# Design review of an antibody Fv against a bacterial helix-turn-helix regulator

The binder covered a surface of a bacterial helix-turn-helix transcriptional regulator that ran from helices rich in lysine and arginine to two strands joined by a loop bearing valine and proline.

Target sequence: MAKIKASSHEKNFDESEHNAQGRDMANCPVTTAINVIGGKWKVIILYQLRGQTLRFGELKRVIPKITQKMLTQQLRELEKDKLVKRVVYAEVPPKVEYTSTELAEKLNPALDLLCAWGSEYEKAHQSE

Starting Fv: VH: QITLKESGPTLVKPTQTLTLTCTVSGFSLSDGEVHWIRQPPGKALEWLGVIYEDGDTDYNAAFMSRLTITKDNSKNQVVLTMNNMDPVDTATYYCAREDGETFTLYYWGQGTLVTVSS VL: DIQMTQSPSSLSASVGDRVTITCKASQDIFHYLAWYQQKPGKAPKLLIYDTSARLTGVPDRFSGSGYGTDFTFTISSLQPEDIATYFCQQAHSDPLTFGQGTKLEIK

Predicted structure:
Amino acid sequence: MAKIKASSHEKNFDESEHNAQGRDMANCPVTTAINVIGGKWKVIILYQLRGQTLRFGELKRVIPKITQKMLTQQLRELEKDKLVKRVVYAEVPPKVEYTSTELAEKLNPALDLLCAWGSEYEKAHQSE
Amino acid sequence: QITLKESGPTLVKPTQTLTLTCTVSGFSLSDGEVHWIRQPPGKALEWLGVIYEDGDTDYNAAFMSRLTITKDNSKNQVVLTMNNMDPVDTATYYCAREDGETFTLYYWGQGTLVTVSS
Amino acid sequence: DIQMTQSPSSLSASVGDRVTITCKASQDIFHYLAWYQQKPGKAPKLLIYDTSARLTGVPDRFSGSGYGTDFTFTISSLQPEDIATYFCQQAHSDPLTFGQGTKLEIK
């Protein structure tokens, strides 16, 4: 898996030796990923769009705690970041569909691992 | 069938508080948002604010110091309150609902003209 | 907030003329742009959403185009019943904002 580093971080040569925790790396590509898909809802939305196309209402139903305002805002940001494609059909009533882009599909293995980790966390806390 | 209707006083004196009610039908206020927009005679539409299904609000910064939007889901009513009315606030006031699929204001009330004068 | 600037503010044209109205956004709104028609004494009526998607029942002489910050609304052959004020609205971000409107008159 390729890591992409920002060019401006090259001045801190000694940071490589202290990178054992892999956390506070201003130039680490994981920082880019968090800046793009971070927050409560974007990962969940992308997870629901794995291998399928959903309408706005269908997304809201499979993420029942999200508000319409929040879903709208998150989808607009995901479209701006080219992770979601919005397709509009001029029907009666209008039909709007959302699907993952090729770039977003590259996240799918990571989303699957997050899901698996979530399952392990639930077992560890005996929440049944 | 979704409908919205504005009601309230048509004449308000300067400095008084305007209270307008938007009565909705055909959707639950717990499932959608309602916007308030006004239009001074012969002038452009001005967006005032919105109340969301969860009760959160956003206001146009130009009006936010004197504007409050509230709702009562059980009565299907959204209430606009605007303090310290001035003759320049004379306008037709509309409530409207966004079509969530298109993110546009598809559903409008008929509007109510409010005149602010002595 | 995203400012929407419309031009012209008013326009006179003859029946059968092609009419063009422009709308500019102060920042990128992608394709999230709607056009409304408002006749005197009536509430606004949505004609076009997502820049170019015409609502069912809206005549095909009405069209929209654009992307990003520059948008165009066109009436291909003006009819007498098209006398109205037309305005754009950005649907990208709250607060929703409107153009100043273009008052269209028949010569």

All structures and binding outcomes here were computed, not measured. Numbering is sequential along each chain. Binder residues are marked HC (heavy chain) or LC (light chain), and unmarked residues belong to the target.

At the start, HC CDR-H2 lay against Thr67, Gln68 and Lys69, while HC CDR-H3 reached both helices and strands. The light chain met Arg76, Glu79 and Arg86 and extended to Val92 and Pro94.

## HC D31K and HC E53D

With HC D31K and E53D, predicted affinity stayed about where it was. The shorter HC Asp53 exchanged packing and a hydrogen bond at Gln68 for a salt bridge to Lys60, plausibly an even trade. HC Lys31 found no lasting partner. The starting design remained the incumbent, or best design so far.

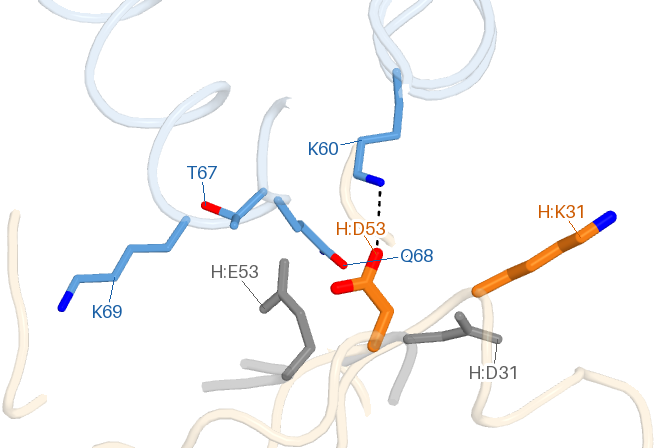
HC E53D and D31K, with old side chains in gray, new ones in orange, and target Lys60, Thr67, Gln68 and Lys69 in blue. In every panel, a dashed line is a polar contact in that particular model; the description keeps to bonds found in a majority of the models.

## HC D31L and HC E33L

HC D31L and E33L, placed in the incumbent, left modelled binding essentially unchanged. HC Leu33 rested against Gln68, which the glutamate had only grazed, while HC position 31 stayed peripheral. The closer fit brought no net benefit, and the mutant was set aside.

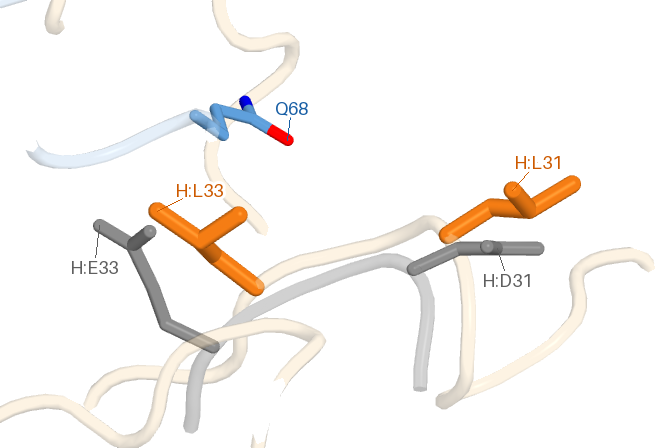
HC E33L and D31L beside target Gln68.

## LC F30L and LC A53I

For LC F30L with A53I, predicted binding improved on the incumbent. LC Ile53 reached Val88 and Ala90, where alanine had made no stable contact, and LC Leu30 still lay against Lys80. New polar contacts to Gln68, Arg76 and Lys80 appeared elsewhere. Covering more nonpolar surface may have helped, although neither mutation was tested alone. Both were carried forward.

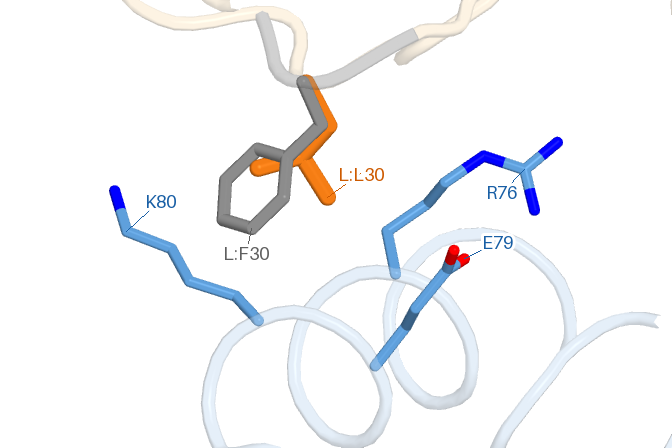
LC F30L with target Arg76, Glu79 and Lys80.

## HC F103D and LC D28E

With HC F103D and LC D28E, predicted affinity fell. HC Phe103 had lain against Phe56 and Arg76, and LC Asp28 had paired with Lys80. The mutant could not be placed reliably on the target, so its contacts were unknown and lost aromatic packing was only a possible cause. It was dropped.

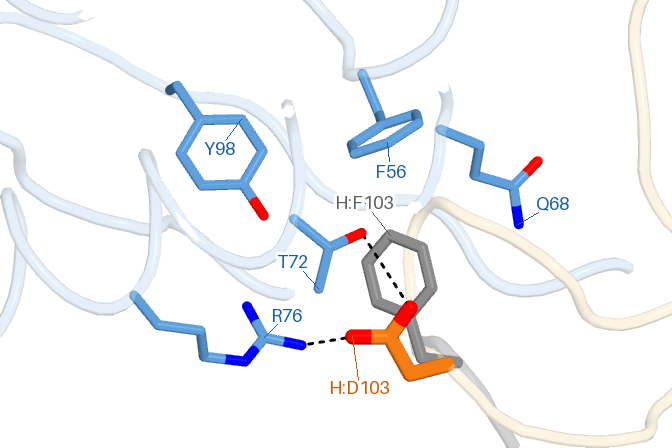
HC F103D with target Phe56, Gln68, Thr72, Arg76 and Tyr98.

## HC G100D, HC E101D and LC D94F

HC G100D and E101D with LC D94F shifted modelled binding favorably. HC Asp100 took over the Arg55 salt bridge and the hydrogen bond to the Val96 backbone from HC Glu101, and also touched Lys95. HC Asp101 instead engaged Phe56, Thr72 and Arg76. LC Phe94 made no lasting contact.

HC Asp99 and HC Tyr106 gained contact with Pro93, and HC Asp56 paired with Lys69, though HC Phe103 left Phe56. The rearranged acidic loop appeared to suit this basic surface, but no single mutation could be credited. All three entered the incumbent.

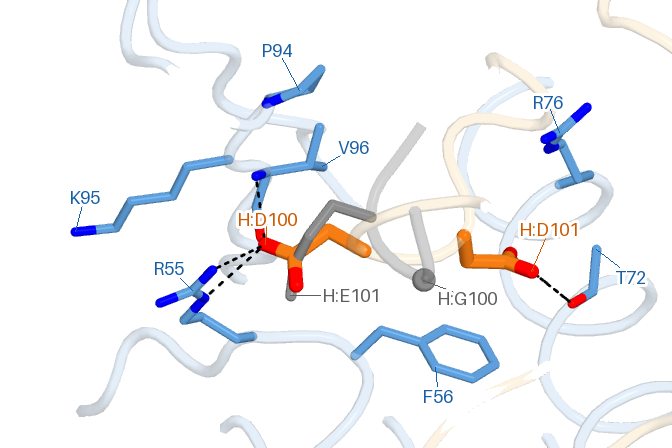
HC E101D and G100D among target Arg55, Phe56, Thr72, Arg76, Lys95 and Val96.

## HC D100G, HC T102D and HC F103L

For HC D100G, T102D and F103L, predicted binding deteriorated. Glycine gave up the contacts with Arg55, Lys95 and Val96, HC Leu103 only brushed Thr72 and Arg76 where phenylalanine had packed, and HC Asp102 formed no salt bridge. The binder also shifted on the target. An acid two positions along apparently could not cover these losses, and the incumbent stood.

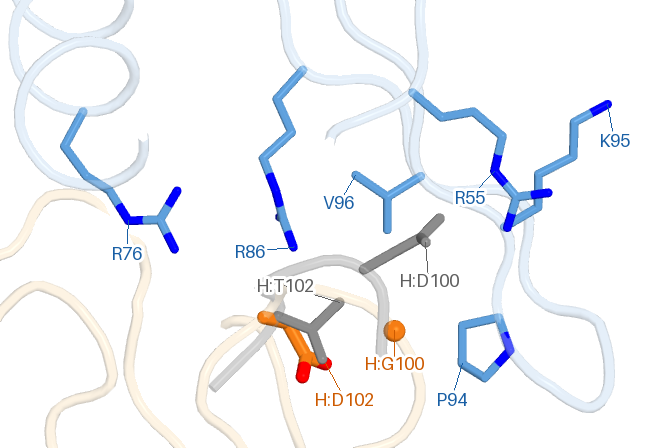
HC D100G and T102D with target Arg55, Arg76, Arg86, Lys95 and Val96.

## HC T102Q and LC H31F

With HC T102Q and LC H31F, expected affinity dropped. HC Gln102 hydrogen-bonded to Arg76 and Tyr98, where threonine had made only glancing contacts, but HC Asp101 lost contacts at Thr72 and Arg76. LC Phe31, lacking histidine's ring nitrogens, lost the hydrogen bond to Glu79. The losses may have outweighed the gains, and neither mutation was kept.

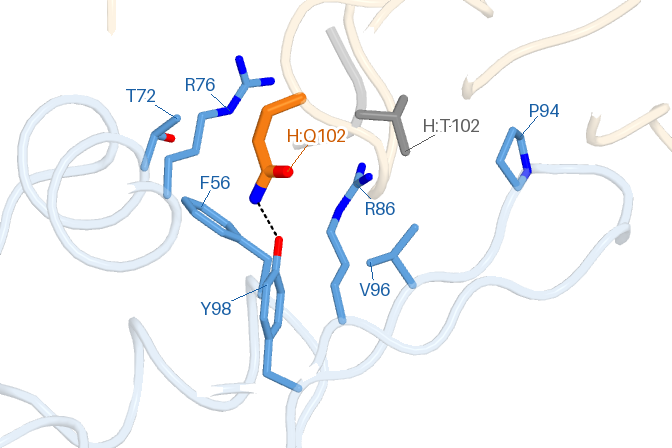
HC T102Q with target Phe56, Thr72, Arg76 and Tyr98.

## HC T102V and LC Y32H

HC T102V and LC Y32H, placed in the incumbent, weakened modelled binding sharply. HC Val102 settled against Phe56 and Thr72, and its backbone bonded to Arg76 in place of that of HC Asp101. LC His32 held Arg76 and Glu79 but lacked the tyrosine's contact with Arg86. These exchanges did not explain so large a decline. The mutant was discarded.

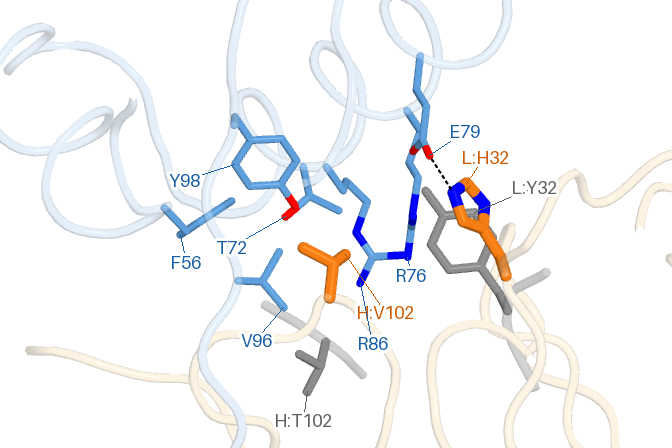
LC Y32H and HC T102V with target Phe56, Thr72, Arg76, Glu79 and Arg86.

## HC Y52W, LC H31Y and LC L55H

For HC Y52W with LC H31Y and L55H, predicted binding worsened. HC Trp52 retained Gln68 and Lys69, and LC Tyr31 still bonded to Glu79, but the more polar LC His55 no longer covered Val92 and Pro94. The binder moved and HC CDR-H3 lost contacts, possibly because that hydrophobic support was gone. The incumbent was retained.

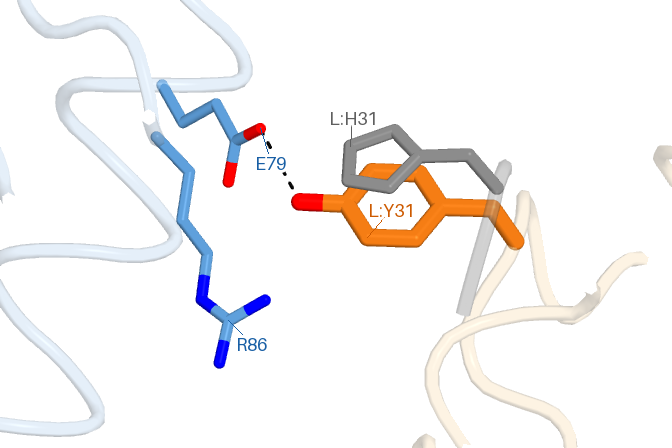
LC H31Y beside target Glu79 and Arg86.

## HC D99I and LC L55W

With HC D99I and LC L55W, computed affinity fell. HC Ile99 lost Pro93, and LC Trp55 kept Pro94 but not Val92. Hydrogen bonds from HC Asp100 to Val96 and HC Asp101 to Thr72 also disappeared, suggesting that one or both mutations disturbed the seating of CDR-H3. Neither was adopted.

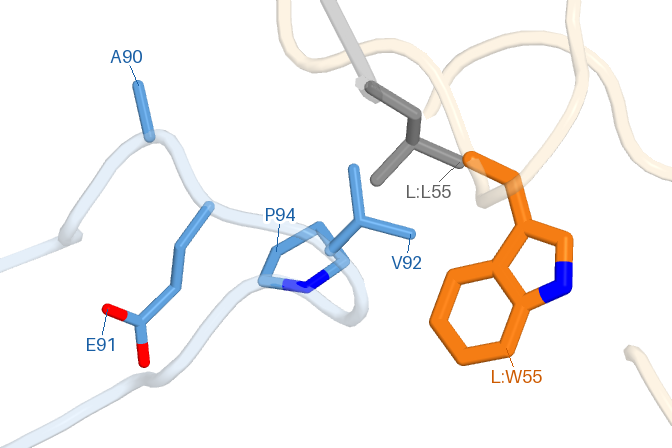
LC L55W with target Ala90, Glu91, Val92 and Pro94.

## HC D100F, HC Y106V and LC T56V

HC D100F and Y106V with LC T56V shifted predicted binding far for the worse. HC Phe100 met Phe56 but abandoned Arg55, Lys95 and Val96. The small HC Val106 lost the tyrosine's hold on Val92, Pro93 and Pro94, and LC Val56 lacked the threonine's hydrogen bonds to Ala90. Removing several anchors together probably accounted for the size of the fall, and the mutant was rejected.

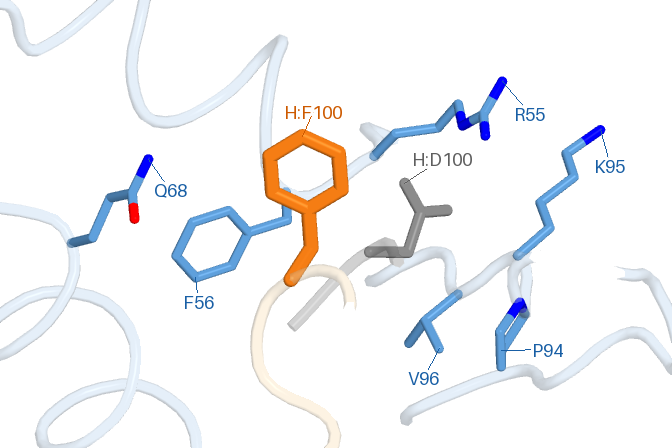
HC D100F with target Arg55, Phe56, Lys95 and Val96.

## HC T102M and LC Y49I

For HC T102M with LC Y49I, modelled binding remained about level with the incumbent, which stayed in place. LC Ile49 still touched Val88 and Pro94 but, having no hydroxyl, lost the bonds to the Tyr89 and Lys95 backbones. HC Met102 added nonpolar contact with Val88 and Val96, which may have compensated.

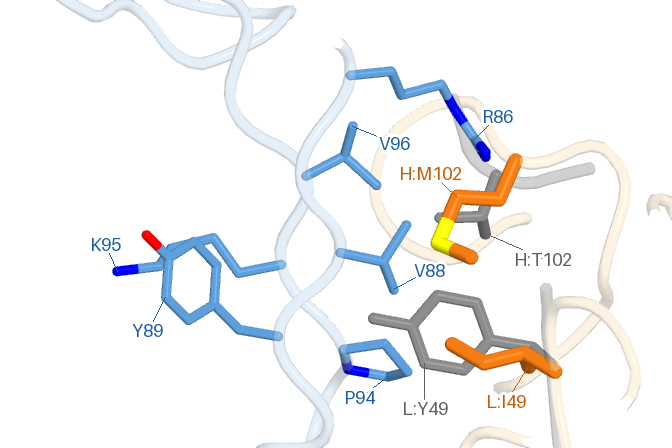
LC Y49I and HC T102M with target Val88, Tyr89, Pro94, Lys95 and Val96.

## HC G32D and HC E33L

With HC G32D and E33L, predicted affinity rose. HC Leu33 replaced a hydrogen bond to Gln68 with packing, while HC Asp32, like the glycine, had no stable target contact. HC Asp100 gained Phe56 and Gln68, and HC Asp99 gained Pro94. Since HC E33L had brought no gain alongside D31L, an indirect effect of HC Asp32 on loop shape was plausible but unproven. This mutant became the incumbent.

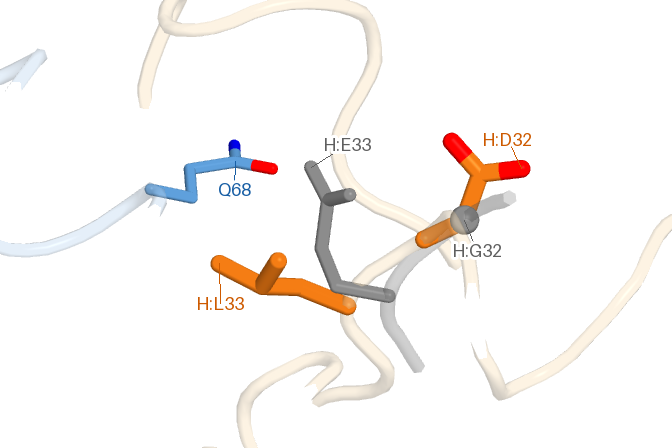
HC E33L and G32D with target Gln68.

## HC D99W and LC Y49F

HC D99W and LC Y49F moved modelled binding unfavorably. HC Trp99 kept Pro93 and Pro94 and added a bond to the Pro94 backbone. LC Phe49 preserved the ring packing but lost the bonds to Tyr89 and Lys95. That loss had been tolerated alongside HC Met102 and perhaps went uncompensated here. The pair was dropped.

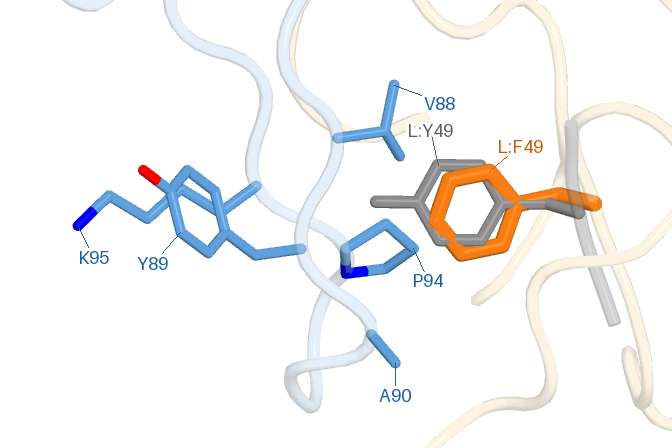
LC Y49F with target Val88, Tyr89, Ala90, Pro94 and Lys95.

## HC T102P and HC Y106F

For HC T102P with Y106F, predicted binding declined. HC Phe106 covered the same residues as the tyrosine. HC Pro102 pressed against Phe56 and Thr72, while HC Asp100 and HC Asp101 left Phe56 and packed against Val96. Proline's rigidity may have reshaped the loop, though a role for the missing hydroxyl could not be excluded. The incumbent held.

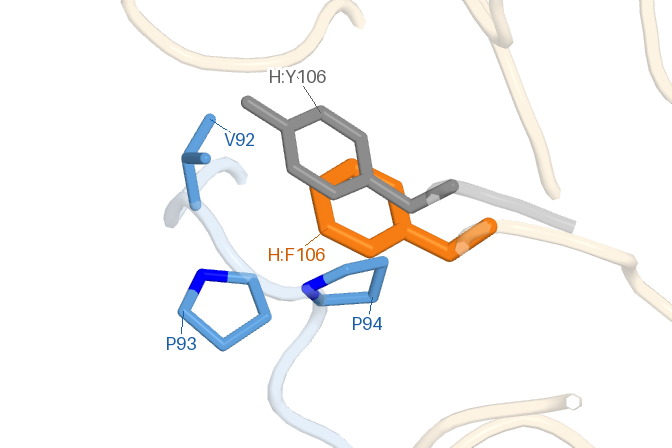
HC Y106F beside target Val92, Pro93 and Pro94.

## HC Y52W and LC Y32R

With HC Y52W and LC Y32R, expected affinity increased. HC Trp52 spanned Gln68 and Lys69, whereas the incumbent's tyrosine had packed only against Lys69. LC Arg32 turned a hydrogen bond to Glu79 into a salt bridge, and LC His31 gained a bond to Arg86. These gains apparently outweighed the positive charge placed near Arg76 and Arg86 and the loss of the HC Glu53 salt bridge to Lys60. Both mutations were kept, their separate contributions unresolved.

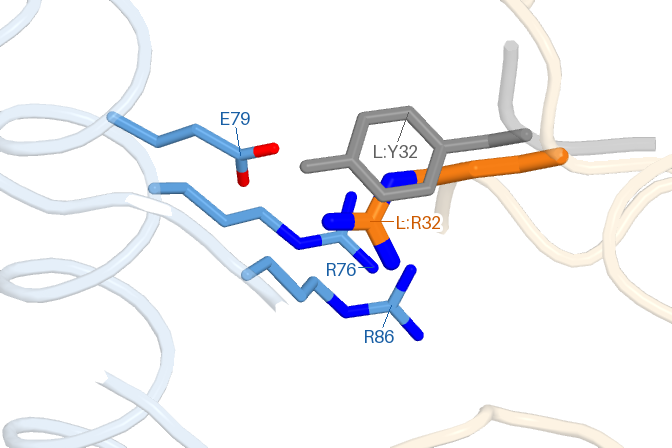
LC Y32R among target Arg76, Glu79 and Arg86.

## HC E53Y and LC H92T

HC E53Y and LC H92T, placed in the incumbent, greatly weakened predicted binding. HC Tyr53 gained Lys60 but lost the glutamate's bond to the Gln68 backbone, while LC Thr92 preserved its main-chain bond to Arg76. Bonds from HC Asp31 to Gln68 and LC His31 to Arg86 vanished. Removing an acid from a basic neighborhood may have contributed, but the contacts did not fully explain the magnitude. Neither mutation was kept.

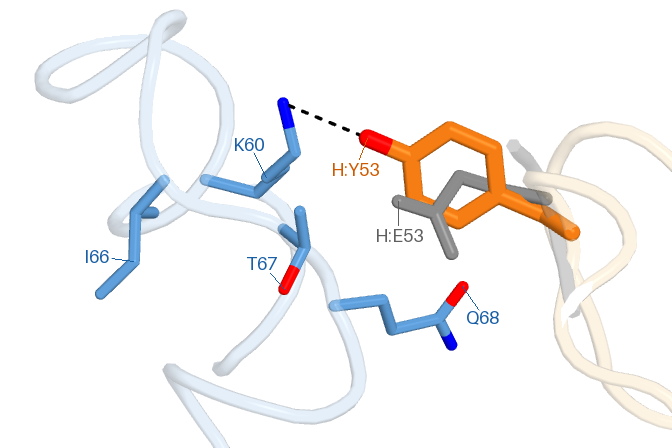
HC E53Y with target Lys60, Ile66, Thr67 and Gln68.

## The final design and what the predictions favored

The best design carried HC G32D, E33L, Y52W, G100D and E101D, with LC F30L, Y32R, A53I and D94F. It was predicted to bind far better than the start, and its interface was modelled with confidence.

Final Fv: VH: QITLKESGPTLVKPTQTLTLTCTVSGFSLSDDLVHWIRQPPGKALEWLGVIWEDGDTDYNAAFMSRLTITKDNSKNQVVLTMNNMDPVDTATYYCAREDDDTFTLYYWGQGTLVTVSS VL: DIQMTQSPSSLSASVGDRVTITCKASQDILHRLAWYQQKPGKAPKLLIYDTSIRLTGVPDRFSGSGYGTDFTFTISSLQPEDIATYFCQQAHSFPLTFGQGTKLEIK

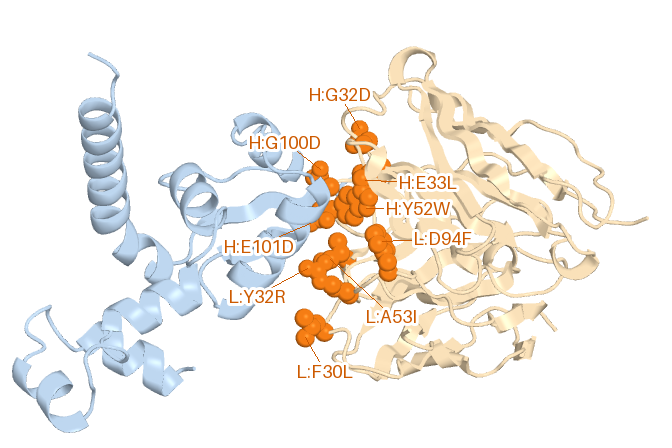
The whole final complex, with the target in pale blue, the binder in pale orange and side chains that differ from the start as orange spheres.

Because mutations always came in groups, preferences at single positions remained inferences. Around the helices and nearby arginines, the predictions favored well-placed acids: HC Asp100 at Arg55, HC Asp101 at Thr72 and Tyr98, HC Asp56 and HC Asp58 at Lys69, LC Asp50 at Arg86, and either acid at HC position 53. Aromatic HC Trp52 and HC Phe103 supplied packing. LC Arg32 answered the acidic Glu79, while the backbones of LC Ala91 and LC His92 held Arg76.

Along the strands and their loop, the predictions favored aliphatic LC Ile53 and LC Leu55 and aromatic HC Tyr106 against the valines and prolines, with hydroxyl-bearing LC Tyr49 and LC Thr56 bonding to the target backbone.

They disfavored mutants that removed the acid at HC position 53, 99 or 100, removed the ring at HC position 103 or 106, or put histidine or tryptophan at LC position 55. They also favored leaving HC Thr102 alone: replacements often gained contacts while neighboring residues lost them, and no mutant carrying one improved predicted binding.